# A minibinder on a helical face of a Kangiella amidohydrolase

The binder covers a largely helical surface of its target, a nicotinamide-nucleotide amidohydrolase family protein from Kangiella. A hydrophobic patch lies between a short loop and a long helix bearing several acidic side chains. All structures here are computed, and every effect on binding is judged from those models rather than measured.

Target sequence: MVVTAESCTGGMISAACTNLAGSSQWFDRAFITYSNNAKHEMLGVPMELIEAAGAVSMDVVKSMAKGAYNRAGKGKRIAIAVSGIAGPDGGSEDKPVGTVWFGYAHALGAGAHKLVFAGNRVQVRQQTVEKALELIDSLIEDFA

Starting minibinder, 87 residues: SPNYTEAEPAAQSNELAAIINGLMEEVARENGYDELTNDVVDEVLFDPKFIRRADRAMAAFPNPQIARIYRTILRRMRKFAAIARAQ

This is the structural model for those sequences.
């Protein structure tokens, strides 16, 4: 079963996952944690971690994925988290607009990786959806 | 860089999903089912008629990024269904 934790995508990943008939057989739930308080309250991401590393960071997105995994029951499952800067504002020199961290968690561990997407807010969010689905599909092949 | 189309991505996603869901219903009906239950979906996902029609619809879809998303979703659904049938 697949679980998502979305920030910058606002539910777009889960919407794509649930658009086809039969989705309930492989998709379980989504956590839409747009604010830092929501990341803490819904997923257990420590506020001090968000304050130290920023919401768009390796440590926070991995914590989001672990939090989602731990809150999705006890069956076979993978959790995918995204946290990014879709723009047009919010970028910095070390985290430019288009920066998106992807986190994952499953029974054997957790990890994260970063991409920096080109384009406007719509394009960054849509590329994030595409890459999240690619990651989901890749992890099932390795895990299942 | 990705090919950008002028249409809203959410509307395009809903449009292609509706086409693919319609193809599932069509093939299910041709196979004698009157309801698209989870078990029927699993059967239809591997039906050659559905595979050909869905591949054509995605190949013809104007936004290639949206088409790639639904190719990935269908591949994921087929992998899950294949694991379930093996058990």
């Amino acid at each position: 079963m697949v679980v998502t934790a979305e920030s910058c995508t606002g539910g777009m990943i889960s919407a794509a996952c649930t658009n086809l008939a039969g989705s309930s057989q492989w998709f379980d739930r989504a956590f839409i944690t747009y604010s830092n308080n929501a990341k803490h309250e819904m997923l257990g991401v420590p506020m001090e971690l968000i304050e130290a590393a920023g919401a768009v960071s390796m440590d926070v997105v991995k914590s989001m994925a672990k939090g989602a995994y731990n809150r999705a029951g006890k069956g076979k499952r993978i959790a995918i988290a995204v946290s990014g800067i879709a723009g047009p504002d919010g970028g910095s020199e070390d985290k430019p607009v288009g920066t998106v961290w992807f986190g994952y968690a499953h029974a054997l561990g957790a990890g994260a990786h970063k991409l920096v997407f080109a384009g406007n807010r719509v394009q960054v969010r849509q590329q994030t959806v595409e890459k999240a689905l690619e990651l989901i599909d890749s992890l099932i092949e390795d895990f299942a | 860089s990705p090919n950008y189309t002028e249409a809203e991505p959410a509307a395009q996603s809903n449009e292609l999903a509706a086409i693919i869901n319609g193809l599932m219903e069509e093939v299910a009906r041709e196979n004698g089912y009157d309801e698209l239950t989870n078990d029927v979906v699993d059967e239809v996902l591997f039906d050659p008629k559905f595979i050909r029609r869905a591949d054509r619809a995605m190949a013809a879809f104007p936004n290639p990024q949206i088409a790639r998303i639904y190719r990935t979703i269908l591949r994921r659904m087929r992998k899950f269904a294949a694991i379930a049938r093996a058990q």

At the outset, binder helix 1 lies against target N19 and L20, helix 2 meets target A21 and Q25, and helix 4 runs along the long target helix while also reaching target L20 and W26. Each design is built on the working design, the best so far, and compared with it. Substitutions always refer to the binder.

## Helix 4 and the long target helix

R75->P is likely to be highly detrimental to binding relative to the starting design. Binder R75 forms a salt bridge with target D137, whereas proline makes no lasting contact. Further along helix 4, Q65 loses its hydrogen bond to target E130, I69 its packing against E130, and I73 its packing against target L20. Proline cannot donate a backbone hydrogen bond, so a disturbed helix probably adds to the cost of the missing charge.

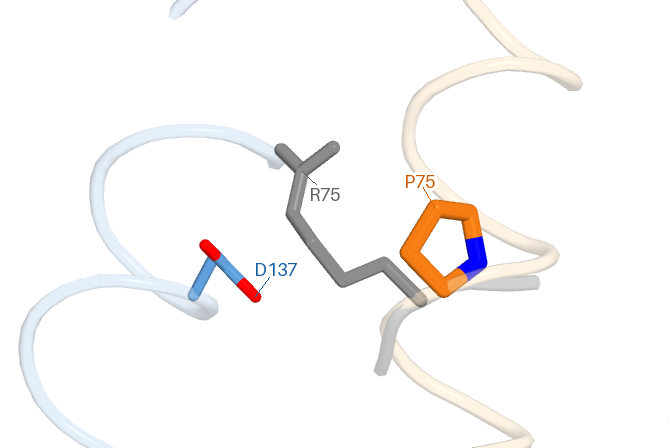
Binder R75->P beside target D137, with the old side chain in gray, the new one in orange and the target in blue. The close-ups each come from a single predicted structure, whose polar contacts are dashed; the description keeps to bonds found in a majority of the models.

If N14->Y + K79->Y is made, the binder is predicted to bind worse. In helix 1, N14 hydrogen bonds to target N19, which Y14 only grazes. In helix 4, K79 forms salt bridges with target D137 and E141, while Y79 rests against E141 and hydrogen bonds to its backbone. Binder R76 picks up a salt bridge with D137 but leaves target W26. Either the lost amide or the lost charge could be responsible, and the pair is not kept.

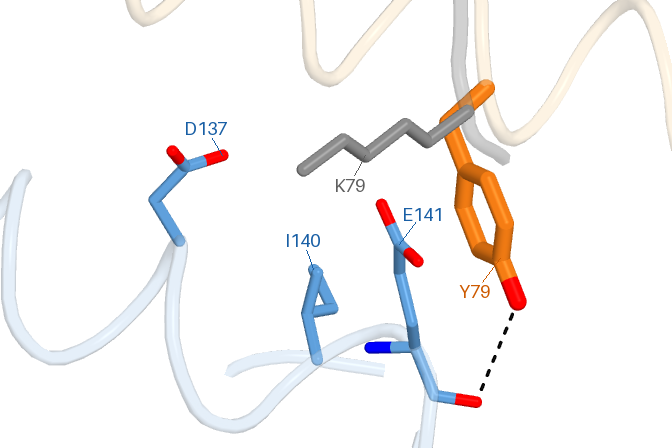
Binder K79->Y with target D137, I140 and E141.

The I69->A design is predicted to underperform the working design by a wide margin. Binder I69 fits against target E130 and L133, but alanine scarcely reaches L133. Although binder M77 gains a contact with target G22, removing most of this hydrophobic side chain probably leaves a gap between the two helices. I69 stays.

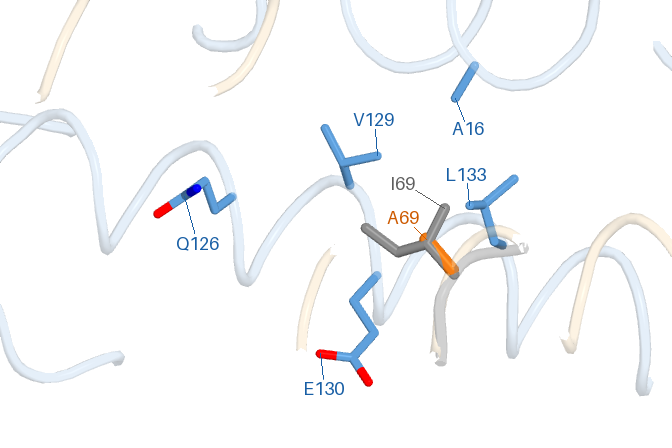
Binder I69->A among target A16, Q126, V129, E130 and L133.

Modelled engagement of the target weakens with I73->V + L74->Y. Binder I73 touches target A16, L20 and L133, and valine, one carbon smaller, keeps only the latter two. Binder L74 lies against target L20, while the larger tyrosine finds no stable partner. The hydrogen bond from binder S13 to target N19 also disappears. Looser coverage of the hydrophobic patch is a plausible cause, though neither substitution can be blamed alone. The starting sequence remains the working design.

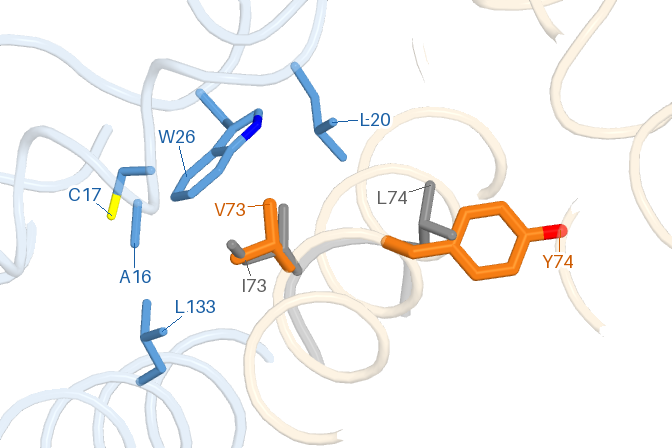
Binder I73->V + L74->Y with target A16, L20, W26 and L133.

## Around target N19, A21 and Q25

V41->I + D42->N is likely to benefit binding relative to the working design. Both helix 2 positions keep their partners: I41 sits against target A21 as valine does, and N42 hydrogen bonds to target Q25 as aspartate does. The contacts therefore do not explain the gain. Isoleucine may fill the space more closely, and a neutral amide may be easier to bury than a carboxylate. Both substitutions enter the working design.

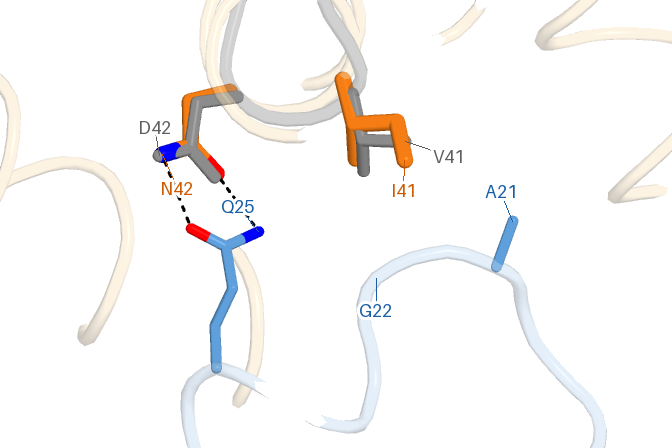
Binder V41->I + D42->N beside target A21, G22 and Q25.

With Y70->W, the binder is expected to bind far worse. Y70, in helix 4, lies against target N19 and L20 and hydrogen bonds to N19. Tryptophan retains only the L20 contact, and the binder shifts on the target. Binder S13 loses its own bond to N19, while binder P9 moves off target V122 and meets E130. The bulkier ring, which lacks the tyrosine hydroxyl, seems incompatible with the polar arrangement around N19. Y70 is retained.

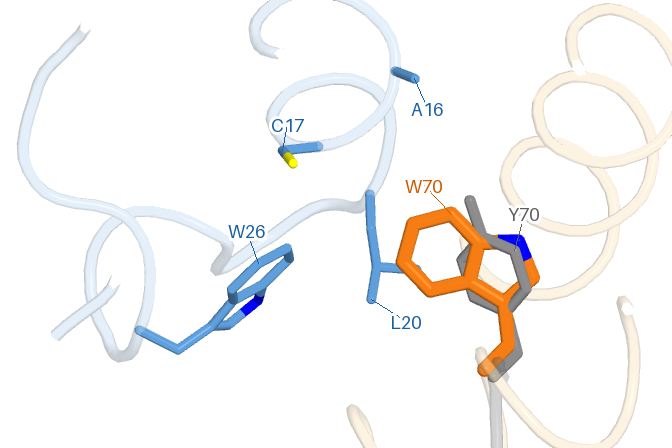
Binder Y70->W near target A16, C17, L20 and W26, with the old binder laid onto the new pose.

The reversion N42->D falls short of the working design in predicted binding. Either side chain hydrogen bonds to target Q25, so the difference may lie in the cost of stripping water from a charged group. Because binder I41 is unchanged, this design isolates a contribution from N42, while leaving open how much I41 adds. N42 stays.

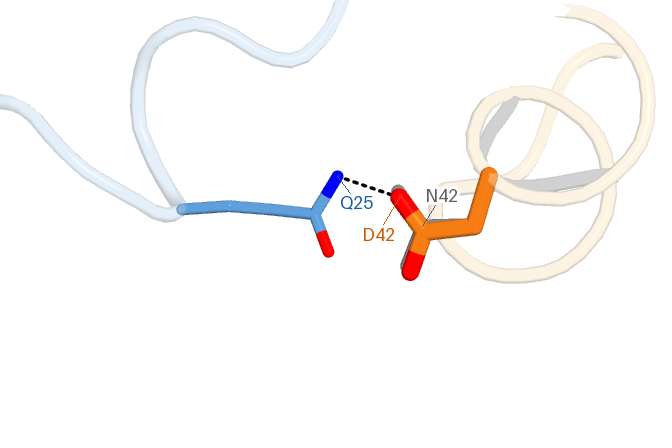
Binder N42->D beside target Q25.

## The rim of the interface

Predicted engagement of the target strengthens with P9->L. In the working design, binder P9 touches target V122 and Q126, and leucine keeps only Q126. New contacts appear nearer the binder's N terminus: N3 hydrogen bonds to target Q123, and E6 settles against target V122 and forms a salt bridge with target R125. Replacing proline with a good helix former may let the start of helix 1 lie more favorably on the target. L9 is carried forward with I41 and N42.

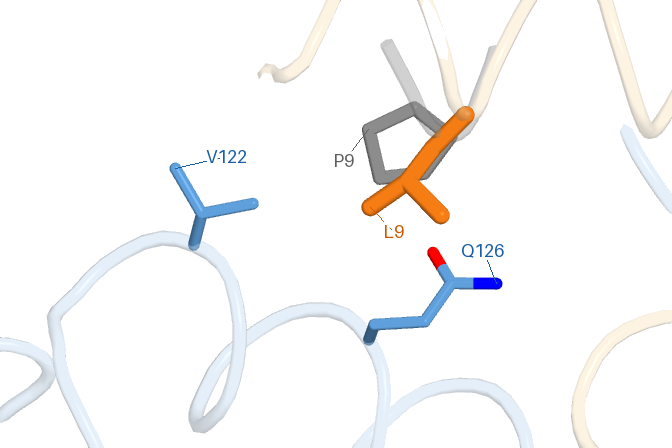
Binder P9->L with target V122 and Q126.

I66->Y is likely to be detrimental to binding. Binder I66, in helix 4, only brushes target Q126, whereas tyrosine both presses against it and hydrogen bonds to it. These added contacts do not account for the decline, and they show that a new hydrogen bond need not improve a design. The substitution is dropped.

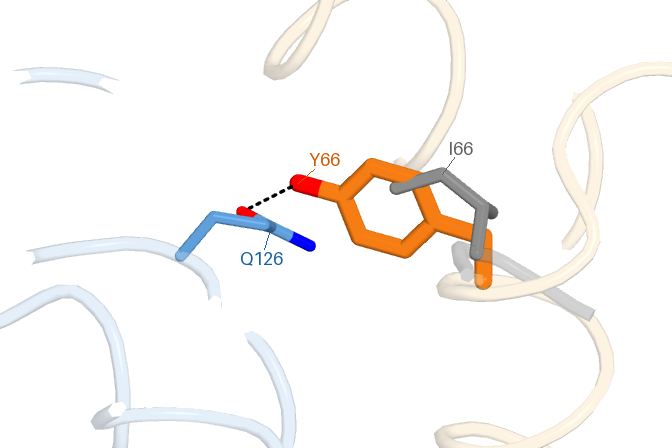
Binder I66->Y beside target Q126.

If A84->K is made, the binder is predicted to bind about equally well. A84, near the end of helix 4, has no consistent contact with the target. Lysine reaches target Q25 with a hydrogen bond, and binder R76 gains one to the backbone of target I136. A bond made by a flexible side chain at the edge may simply replace one to water. The working design keeps A84.

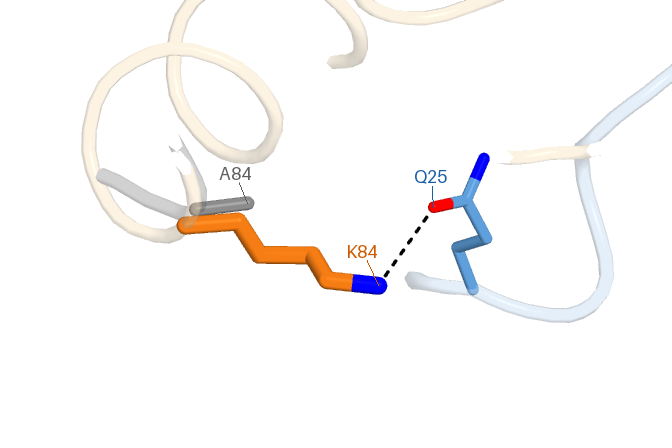
Binder A84->K beside target Q25.

## Target R125 and the patch around A16

E6->R + I73->S stands far below the working design in predicted binding. At binder position 6, the salt bridge with target R125 gives way to two positive charges close together. At position 73, serine makes only marginal contact with target A16 and L20, where isoleucine fits against both and against L133. Elsewhere, binder N14 loses its hydrogen bond to target N19, and binder R76 replaces K79 in a salt bridge with target D137. Charge repulsion and lost hydrophobic packing could both contribute, and neither substitution is kept.

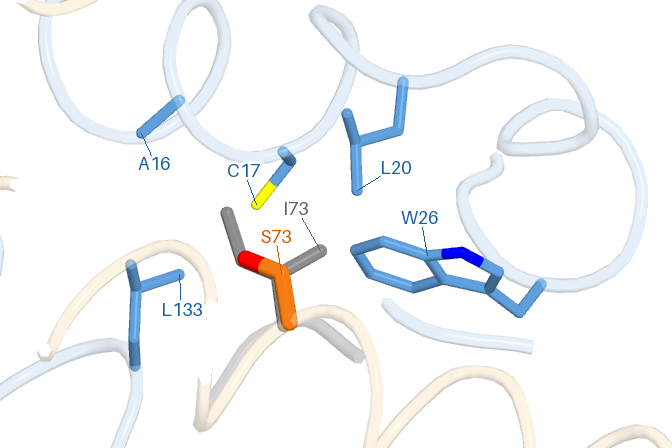
Binder I73->S among target A16, C17, L20, W26 and L133.

Computed engagement remains about the same with E6->Q + L36->Y. Binder Q6 exchanges the salt bridge with target R125 for a hydrogen bond, and rests on target M12 instead of V122. At binder loop position 36, leucine and tyrosine alike only skim target A21. Unless the two effects cancel, a neutral polar partner appears adequate for R125. The working design is unchanged.

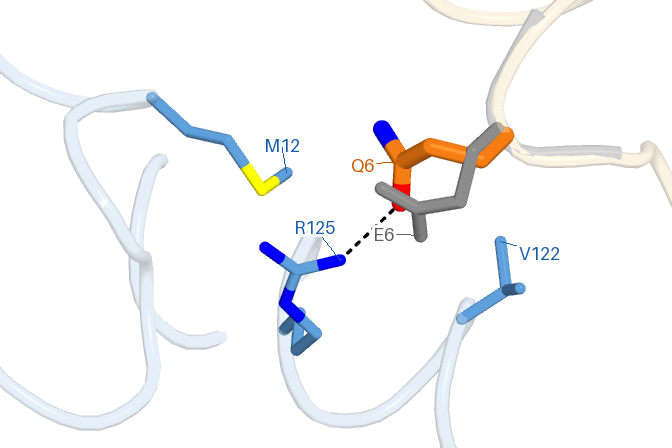
Binder E6->Q with target M12, V122 and R125.

I73->S alone is likely to harm binding. Serine again gives up the close fit against target A16, L20 and L133, and again binder N14 loses its bond to target N19 and binder K79 its salt bridge with target D137. A small polar side chain seems a poor match for this nonpolar surface. The predicted loss is smaller than with E6->R + I73->S, which suggests that arginine at position 6 carries a penalty of its own. I73 stays.

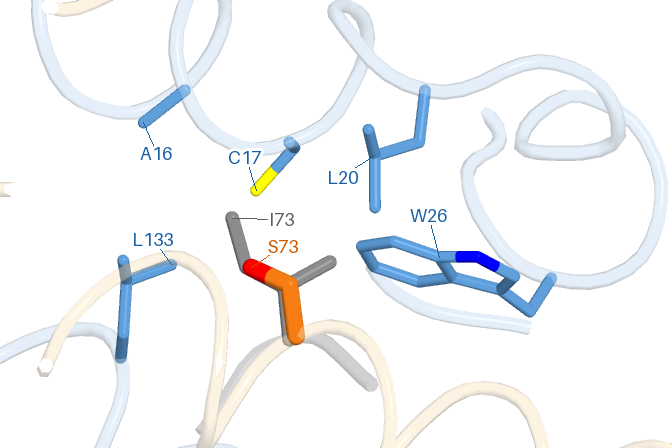
Binder I73->S facing target A16, L20, W26 and L133.

With E6->D, the binder is expected to bind about as well as before. Aspartate preserves both the packing against target V122 and the salt bridge with target R125. Side chain length seems to matter little here as long as the partner for R125 is chemically compatible. E6 remains in place.

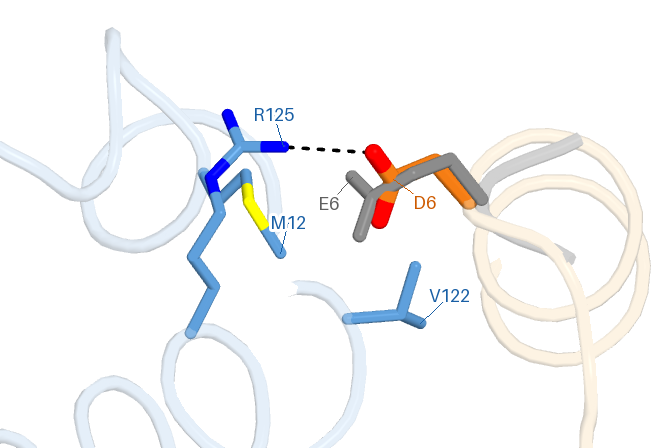
Binder E6->D with target M12, V122 and R125.

## Around target L20 and W26

The L74->I design roughly matches the working design in predicted binding. Binder L74 lies against target L20, while its isomer makes only a glancing contact. That this costs so little suggests that position 74 is at the margin of the hydrophobic patch. The substitution is not adopted.

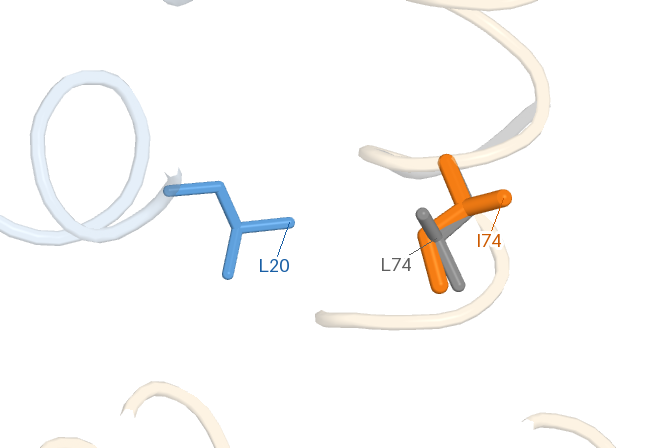
Binder L74->I beside target L20.

Modelled engagement is essentially unchanged by L74->M. Methionine also loosens the contact with target L20, and neighboring binder I73 shifts its packing from L20 to target W26. The patch appears to accommodate small rearrangements among nonpolar side chains of similar size. L74 stays.

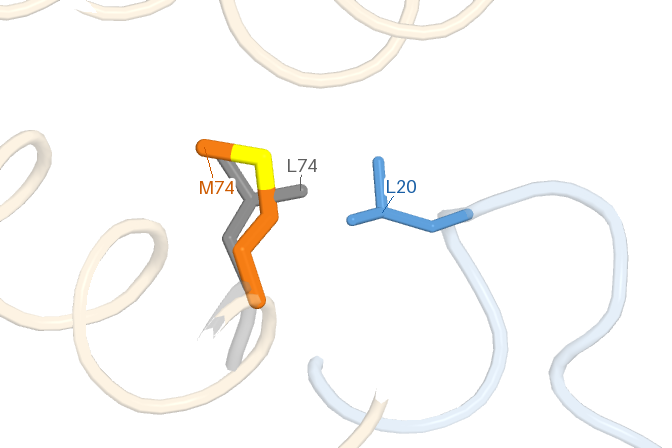
Binder L74->M beside target L20.

R76->I is likely to improve binding relative to the working design. Binder R76 lies against target W26, I136 and I140, a hydrophobic setting for a charged residue. Isoleucine keeps these partners and adds target L133 and D137. One turn along the helix, binder F80 leaves target Q25 and gains M1, V2 and I140, although binder N14 loses its hydrogen bond to target N19. A compact nonpolar side chain probably fits this site better and may leave room for F80 to settle. I76 joins the working design.

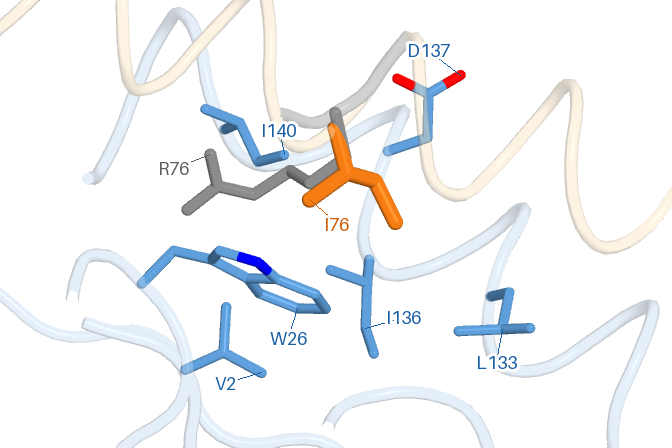
Binder R76->I among target V2, W26, L133, I136, D137 and I140.

## The interface as a whole

The best design carries P9->L + V41->I + D42->N + R76->I. It is predicted to bind far better than the starting design, and its interface is modelled with confidence.

Final sequence: SPNYTEAELAAQSNELAAIINGLMEEVARENGYDELTNDVINEVLFDPKFIRRADRAMAAFPNPQIARIYRTILRIMRKFAAIARAQ

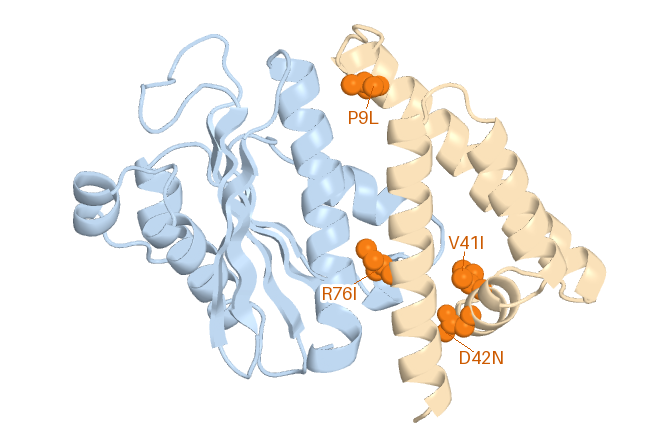
The final complex, with the target in pale blue, the binder in pale orange and the side chains that differ from the start as orange spheres.

The predictions favor a hydrophobic face on binder helix 4 that covers target A16, L20, W26, L133, I136 and I140. Isoleucine suits binder positions 69, 73 and 76, with M77 and F80 extending the contact, while position 74 accepts leucine, isoleucine or methionine. Alongside that face, binder R68, R75 and K79 supply positive charge to target E130 and D137.

Around the target loop, the models favor tyrosine at binder position 70, which joins binder S13 and N21 in hydrogen bonding to target N19. They prefer a neutral amide at binder position 42 opposite target Q25. In helix 1, they favor leucine over proline at position 9, and an acidic residue, or probably glutamine, at position 6 facing target R125.

The predictions argue against proline within helix 4, small side chains at binder positions 69 and 73, tryptophan at 70, tyrosine at 66 and positive charge at 6. Extra hydrogen bonds at the rim do not by themselves promise stronger predicted binding.